Designing a nanobody against a Flavobacteriaceae LTXXQ motif family protein

This site on an LTXXQ motif family protein from Flavobacteriaceae is a helical surface where glutamates mingle with nonpolar side chains. A binder must cover it while compensating for the water it strips from charged groups. Every structure and binding effect described here is computed, not measured.

Target sequence: MKKIVLTLMLFSFALGFSQDDEGTYSKILDKQIEALQLSGDKKDAFVEISEKYFEKIKATRESEVSRMSKFKELKAIQDSKNKEMEALLTESEFETYKELQKENREMMKDRYKQQKKS

Starting nanobody: EVQLVESGGGVVQPGGSLRLSCVASRITFGNRVKAWYRQTPGNQRDWLATIISTGKGNYADSVKGRFTVSRDNAKNTVYLQMNSLRPEDTALYYCRDFFFDYWGQGTLVTVSS

The two are predicted to dock like this:
Amino acid sequence: MKKIVLTLMLFSFALGFSQDDEGTYSKILDKQIEALQLSGDKKDAFVEISEKYFEKIKATRESEVSRMSKFKELKAIQDSKNKEMEALLTESEFETYKELQKENREMMKDRYKQQKKS
Amino acid sequence: EVQLVESGGGVVQPGGSLRLSCVASRITFGNRVKAWYRQTPGNQRDWLATIISTGKGNYADSVKGRFTVSRDNAKNTVYLQMNSLRPEDTALYYCRDFFFDYWGQGTLVTVSS
């Protein structure tokens, strides 16, 4: 966990704008691990998958392709992440994971709306 | 501001049962993932169970088969049914809105002969 957080922090400093994104990612990851009660090799695999797809999302957002191409890539990334997580997690764990993802999307929409108001 | 209010704690003999309730102050938080924890003096809070919006629960091994989580989303309420209680279950029991890290004040359960 410390190595992953440190790596993401260093990567964020190089990009100049991702401190809040890195902090938010780390908090969401920690809550997912706790809610799913992951340990051992399953926890390590969950973290590895999460980090891989976080990096893919960042790369797509920073790419020079059209907005339509970004939407297609982000959708494909999400679908691939869900397939890997479904293969890793039990049916019950995956249902909890999907519910937490839905709650995370709702939180991000609420943050965006509050920022637009101020 | 979200408040979670636990209730239903009390004194019970070993082998007895109690049902705890956790009421969320806002409807939007009543349907979210919730968890039950407990804490004994001098220790960190221990996870017991998590319940998702559909009512499905996951349990710690220490309580599996004895404790059951359930919910009534119309009432913004999550329940913990505790059966076959043991002295080791004596603790302050907390409800948590898992995503926003809201905690209740806790409800005390004492299991003693």
């Amino acid at each position: 966990m410390k190595k992953i957080v440190l790596t993401l922090m260093l990567f964020s400093f190089a990009l100049g704008f991702s401190q809040d994104d890195e902090g938010t990612y780390s908090k969401i990851l920690d809550k997912q691990i706790e809610a799913l009660q992951l340990s051992g090799d399953k926890k390590d695999a969950f973290v590895e998958i999460s980090e891989k797809y976080f990096e893919k999302i960042k790369a797509t957002r920073e790419s020079e392709v059209s907005r339509m191409s970004k939407f297609k890539e982000l959708k494909a990334i999400q679908d691939s992440k869900n397939k890997e997580m479904e293969a890793l997690l039990t049916e019950s764990e995956f249902e909890t994971y999907k519910e937490l993802q839905k709650e995370n999307r709702e939180m991000m929409k609420d943050r965006y709306k509050q920022q637009k108001k101020s | 501001e979200v408040q979670l209010v636990e209730s239903g704690g009390g004194v019970v003999q070993p082998g007895g049962s109690l049902r705890l309730s956790c009421v969320a102050s806002r409807i939007t938080f009543g349907n979210r993932v919730k968890a039950w924890y407990r804490q004994t003096p001098g220790n960190q809070r221990d996870w017991l169970a998590t319940i998702i919006s559909t009512g499905k629960g996951n349990y710690a091994d220490s309580v599996k088969g004895r404790f059951t989580v359930s919910r009534d989303n119309a009432k913004n309420t999550v329940y913990l049914q505790m059966n076959s209680l043991r002295p080791e279950d004596t603790a302050l029991y907390y409800c948590r809105d898992f995503f926003f890290d809201y905690w209740g004040q806790g409800t005390l359960v004492t299991v003693s002969s």

Numbering runs sequentially along each chain, not by an antibody scheme. Edited residues always belong to the nanobody, whose binding loops are CDR1, CDR2 and CDR3. Each variant is made from, and compared with, the best design so far, called the reference.

1. Q: F98L and F99W alter CDR3, where Phe98 contacts target Glu34 and Ala35, and Phe99 contacts target Lys31, Glu103, Asn104 and Met107. Would dropping this variant mean missing a better binder? A: No, predicted binding is about the same. Trp99 hydrogen-bonds to target Glu103, but Leu98 misses Glu34 and binder Arg32 loses its salt bridge to target Glu106. Gains and losses may cancel.

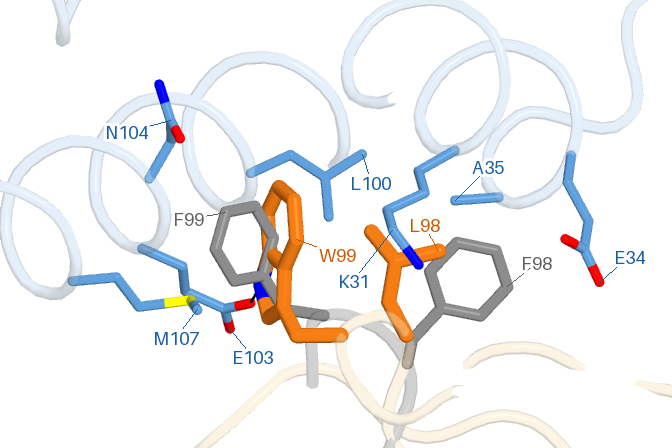
F98L and F99W near target Lys31, Glu34 and Glu103, with old side chains gray, new ones orange and target residues blue. Here and below, any dashes link polar atoms that lie close in one sampled model; the discussion ignores those that don't recur across predictions.

2. Q: R96N replaces CDR3's Arg96, which forms a salt bridge with target Glu34. Does it cost any binding? A: Yes, predicted binding falls sharply. No reliable pose emerges, probably because short, neutral asparagine cannot replace the charge pair.

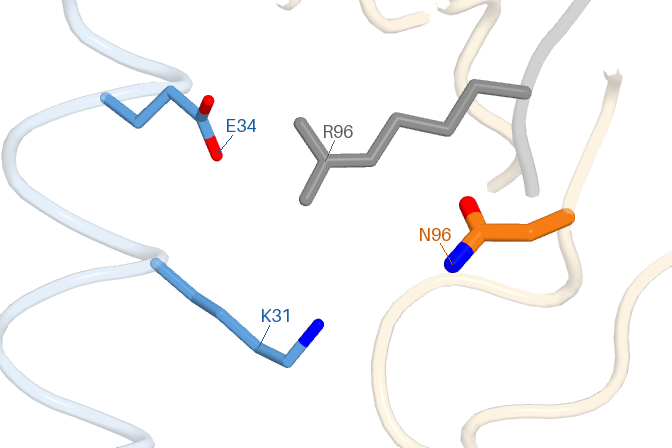
R96N near target Lys31 and Glu34.

3. Q: F98Y adds a hydroxyl to the CDR3 ring resting on target Glu34 and Ala35. What does it do to affinity? A: It raises predicted affinity, and this variant becomes the reference. Tyr98 keeps both contacts, and its backbone hydrogen-bonds to target Lys31. Leu98 also made that bond, so the advantage may lie in a polar-tipped ring suiting these charged surroundings.

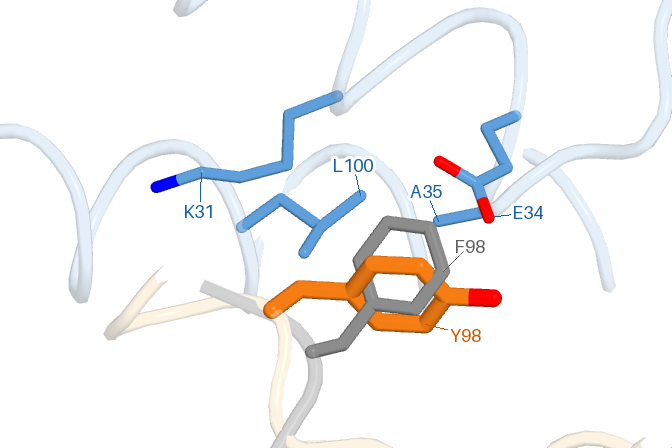
F98Y near target Lys31, Glu34 and Ala35.

4. Q: F29D changes CDR1's Phe29, which has no lasting target contact. Does it leave binding intact? A: Yes, modelled binding is essentially untouched. Asp29 also stays clear of the target, which likely explains the tolerance.

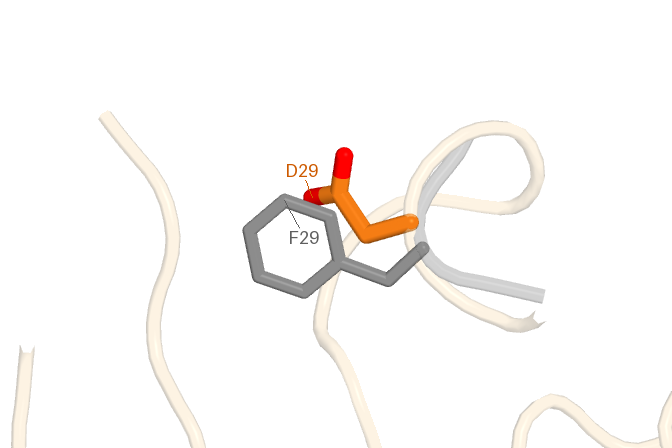
F29D, with no target residue close enough to draw.

5. Q: I52T and T54K alter CDR2, where Ile52 lies against target Thr96 and Glu99, and Thr54 grazes Glu99. Keep, cut or indifferent? A: Cut; predicted binding is far worse. Thr52 retains only Thr96, Lys54 makes glancing contacts, and binder Lys56 loses its salt bridge to target Glu95. These losses may matter in this setting, but neither edit can be blamed alone.

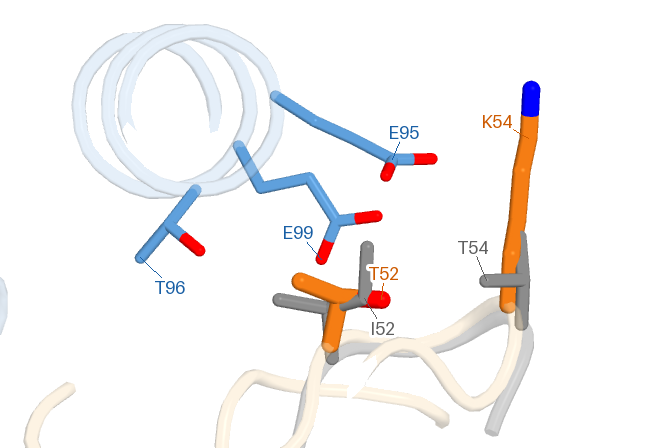
I52T and T54K near target Glu95, Thr96 and Glu99.

6. Q: R32Y and V33I alter CDR1, where both old residues touch target Glu103 and Val33 also meets target Leu100. Would skipping them forfeit a better binder? A: No, computed binding is similar. Tyr32 hydrogen-bonds to target Glu106, while Ile33 adds target Glu99 and keeps valine's backbone hydrogen bond to Glu103. Preserving the existing contacts probably keeps the result level.

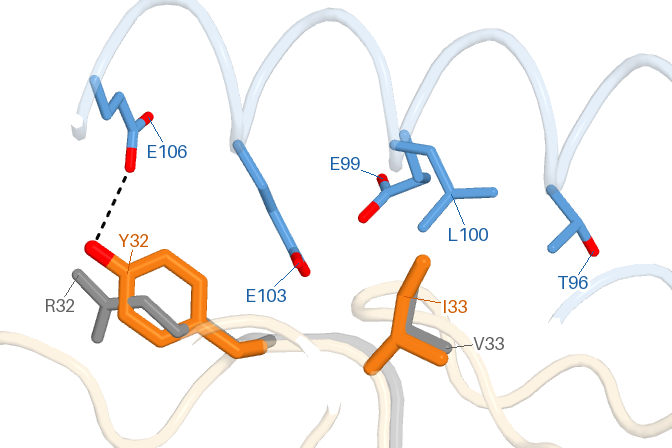
R32Y and V33I near target Leu100, Glu103 and Glu106.

7. Q: N58Y replaces CDR2's Asn58, hydrogen-bonded to target Ser92, and F99L replaces the CDR3 ring against target Glu103 and Met107. Is there a cost? A: Yes, a large predicted loss. The variant cannot be placed with confidence, so no contacts reveal which edit is responsible.

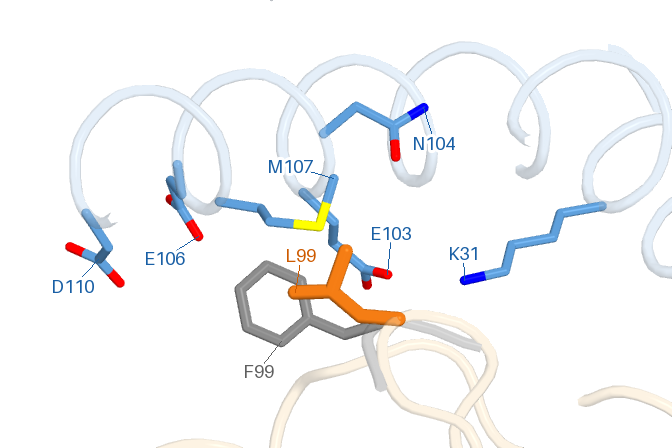
F99L near target Glu103, Asn104 and Met107.

8. Q: K56Y and N58G replace CDR2's Lys56, salt-bridged to target Glu95, and Asn58, bonded to target Ser92. What happens to affinity? A: Predicted affinity drops steeply. Tyr56 rests on Ser92, Gly58 hardly reaches it, and binder Tyr98 loses target Glu34. Giving up both polar links plausibly loosens the interface.

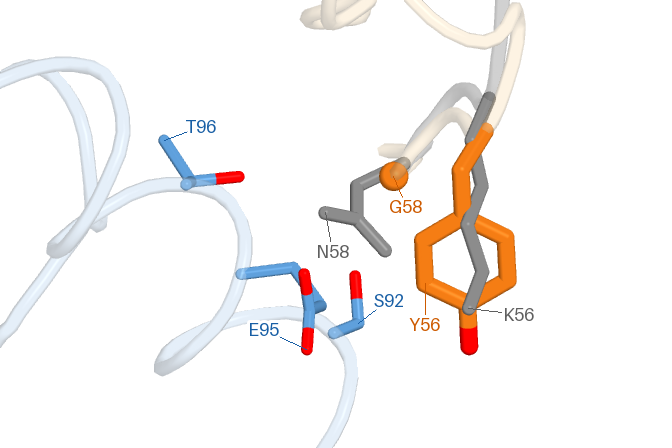
K56Y and N58G near target Ser92 and Glu95.

9. Q: N58H changes the CDR2 partner of target Ser92, while Y98D removes the CDR3 ring against target Glu34 and Ala35. Does binding stay intact? A: No, it is predicted to suffer badly, and the pose is uncertain. Asp98 may repel Glu34, though histidine could also contribute.

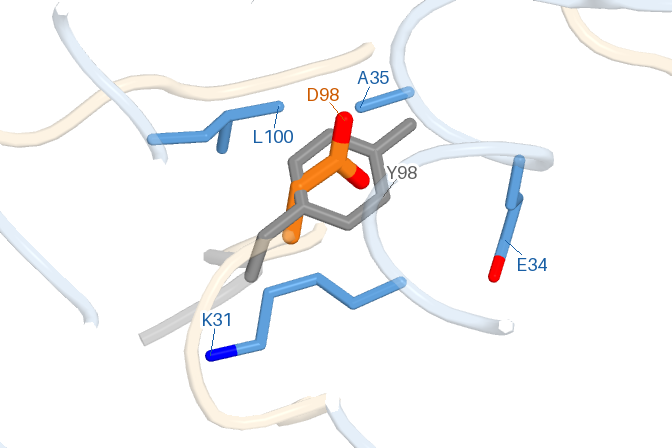
Y98D overlaid on the reference pose, near target Glu34 and Ala35.

10. Q: V33Y enlarges the CDR1 residue against target Leu100 and Glu103, and R96Q neutralizes the CDR3 partner of target Glu34. What is the call? A: Cut; modelled binding worsens greatly, with no dependable pose. Losing the salt bridge may suffice, as R96N suggests, so tyrosine's effect is unknown.

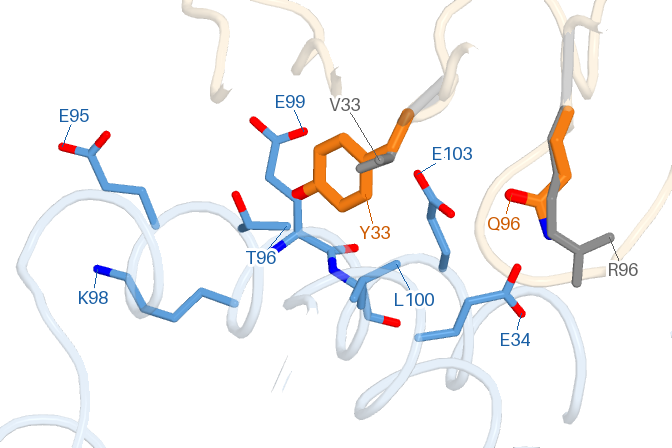
V33Y and R96Q overlaid on the reference pose, near target Glu34, Leu100 and Glu103.

11. Q: I52T and N58W replace CDR2's Ile52, against target Thr96 and Glu99, and Asn58, bonded to target Ser92. Would dropping them mean missing a better binder? A: Yes, predicted binding improves, and both join Tyr98 in the reference. Trp58 spreads over target Leu36, Ser92 and Glu93 and hydrogen-bonds to Thr96, while Thr52 shifts to target Glu95. The broad indole plausibly drives the gain, but neither edit is isolated.

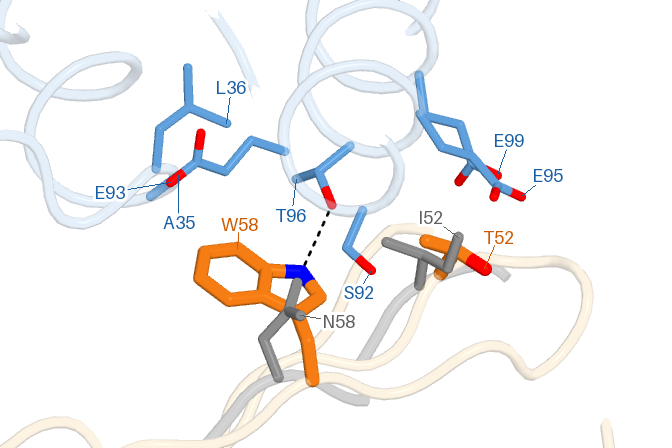
I52T and N58W near target Leu36, Ser92, Glu95 and Thr96.

12. Q: G30I changes CDR1's Gly30, which lacks steady contacts, and T54K replaces CDR2's Thr54, now hydrogen-bonded to target Glu95. Do they cost anything? A: No, predicted binding holds, and the reference stands. Ile30 remains unengaged, and Lys54 brushes target Glu95 and Glu99. Loose charge attraction may offset the lost bond.

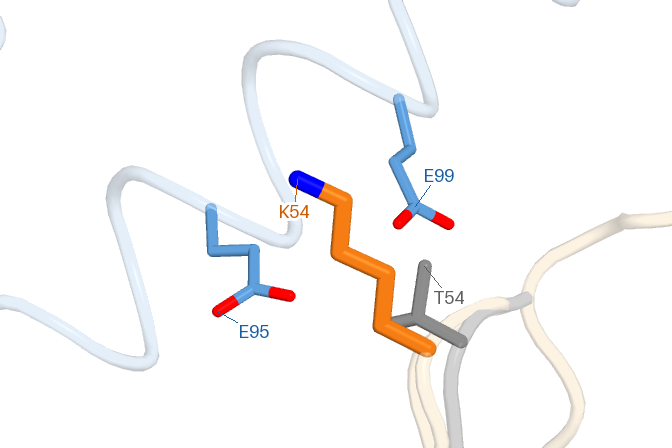
T54K near target Glu95 and Glu99.

13. Q: T52N changes the CDR2 threonine lying against target Glu95. What does it do to affinity? A: It lowers computed affinity sharply, leaving no trustworthy pose. Threonine and isoleucine both branch near the backbone, so asparagine may lack a shape this loop needs.

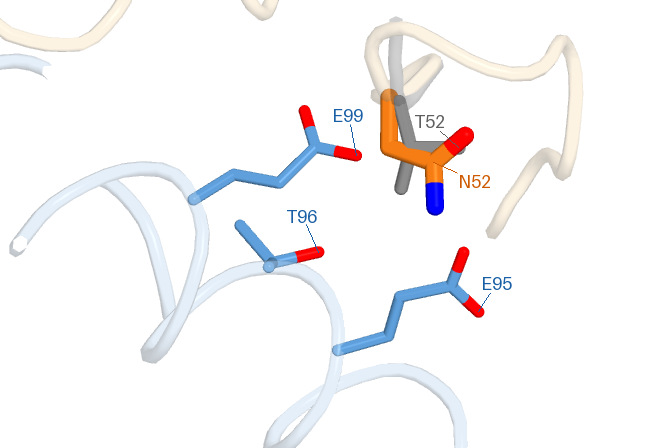
T52N overlaid on the reference pose, near target Glu95 and Thr96.

14. Q: R32N shortens CDR1's Arg32, against target Glu103, and K56H replaces CDR2's Lys56, salt-bridged to target Glu95. Is binding left intact? A: No, predicted binding is severely impaired, and placement is unreliable. Removing two positive charges facing an acidic surface is a likely cause.

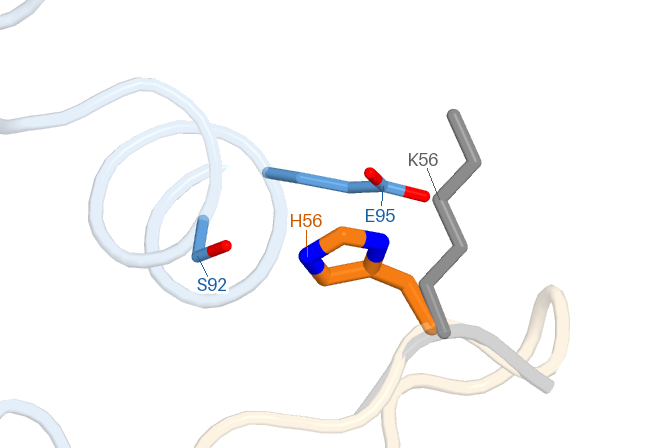
K56H overlaid on the reference pose, near target Ser92 and Glu95.

15. Q: V33H changes CDR1's contact with target Glu99, Leu100 and Glu103, and W58I removes CDR2's indole from target Leu36, Ser92, Glu93 and Thr96. Keep, cut or indifferent? A: Cut; expected binding is far weaker, without a convincing pose. Isoleucine probably covers too little, and histidine may fit poorly, but their effects cannot be separated.

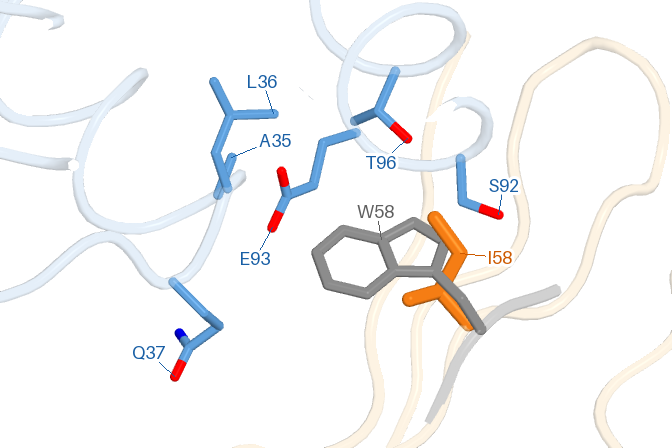
W58I overlaid on the reference pose, near target Leu36, Ser92 and Thr96.

16. Q: R96P and D101Y replace CDR3's Arg96 and Asp101, salt-bridged to target Glu34 and Lys31 respectively. Would omitting them sacrifice a better binder? A: No, predicted binding declines steeply, and the pose is unresolved. Losing both charge pairs likely explains this, and proline may also distort the loop.

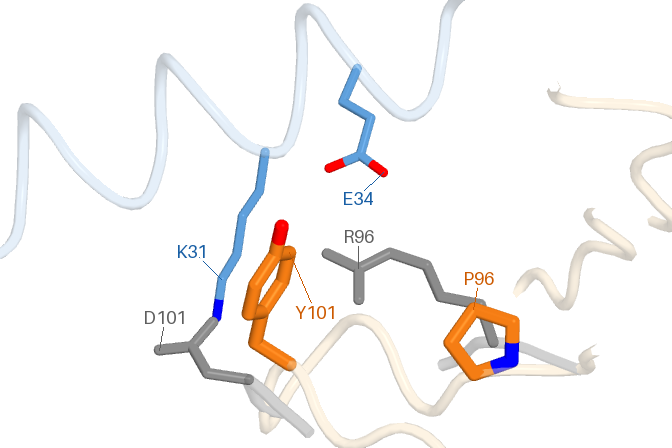
R96P and D101Y overlaid on the reference pose, near target Lys31 and Glu34.

17. Q: T50Y enlarges CDR2's Thr50, which skims target Ala35 and Thr96, and Y98P replaces CDR3's Tyr98, which engages target Lys31, Glu34 and Ala35. Is any binding lost? A: Yes, a great deal is predicted to go, and no clear pose results. Tyr50 may crowd the interface, while proline removes a ring and may disrupt the backbone bond to Lys31.

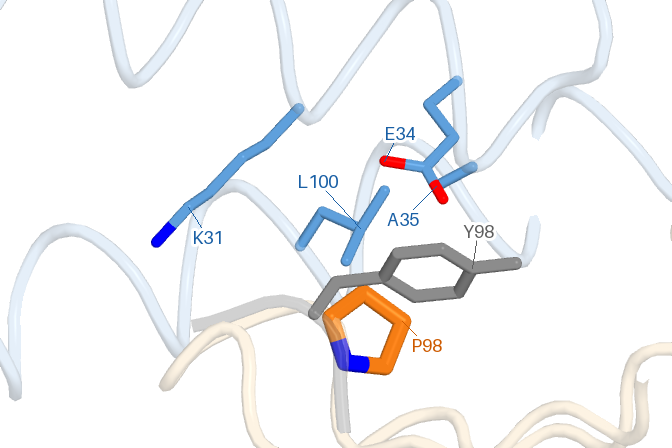
Y98P overlaid on the reference pose, near target Lys31, Glu34 and Ala35.

18. Q: T54K replaces CDR2's Thr54, bonded to target Glu95, and F99G removes the CDR3 ring touching target Leu100, Glu103, Asn104 and Met107. How does affinity respond? A: Predicted affinity rises, and both edits enter the reference. Lys54 only grazes target Glu95 and Glu99, and Gly99 target Lys31 and Met107, but binder Arg32 gains a salt bridge to Glu103. Since T54K brings no gain alongside G30I, removing the ring may be what permits this pairing, though F99G is never tested alone.

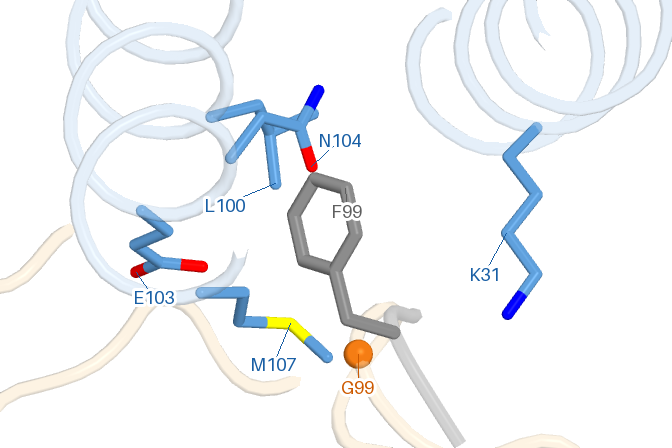
F99G near target Lys31, Glu103 and Met107.

The best design overall is variant 18, carrying I52T, T54K, N58W, F98Y and F99G. Its interface is confidently modelled, and it is predicted to bind far better than the start. It includes both edits that fare badly in variant 5, suggesting that their effect depends on the other residues present.

Final nanobody: EVQLVESGGGVVQPGGSLRLSCVASRITFGNRVKAWYRQTPGNQRDWLATITSKGKGWYADSVKGRFTVSRDNAKNTVYLQMNSLRPEDTALYYCRDYGFDYWGQGTLVTVSS

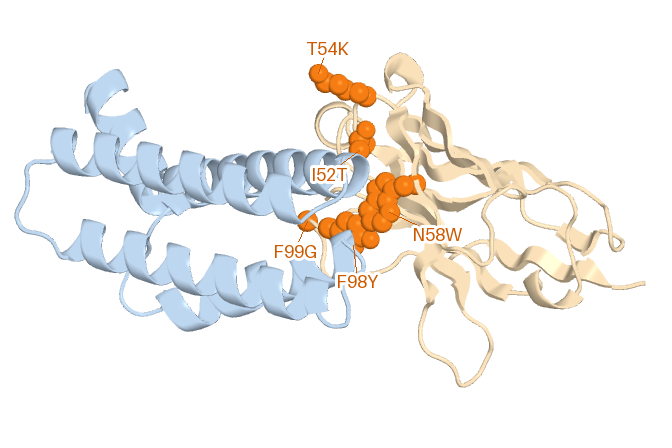
The final complex, with the target pale blue, the binder pale orange and side chains differing from the start as orange spheres.

The predictions favor a binder that pairs charges and covers nearby surface with polar-edged aromatics. Binder Arg96 pairs with target Glu34, binder Asp101 with target Lys31, binder Lys56 with target Glu91 or Glu95, and binder Arg32 with target Glu103. They favor tyrosine at binder position 98 over target Glu34 and Ala35, and tryptophan at 58 across target Leu36, Ser92, Glu93 and Thr96. Elsewhere on the binder, branched side chains suit positions 33 and 52, while 99 needs no ring in the final setting. They argue against neutralizing Arg96 or placing asparagine at 52 and, less certainly because the edits come in pairs, against removing the charge at 56, shrinking Trp58, or putting aspartate or proline at 98.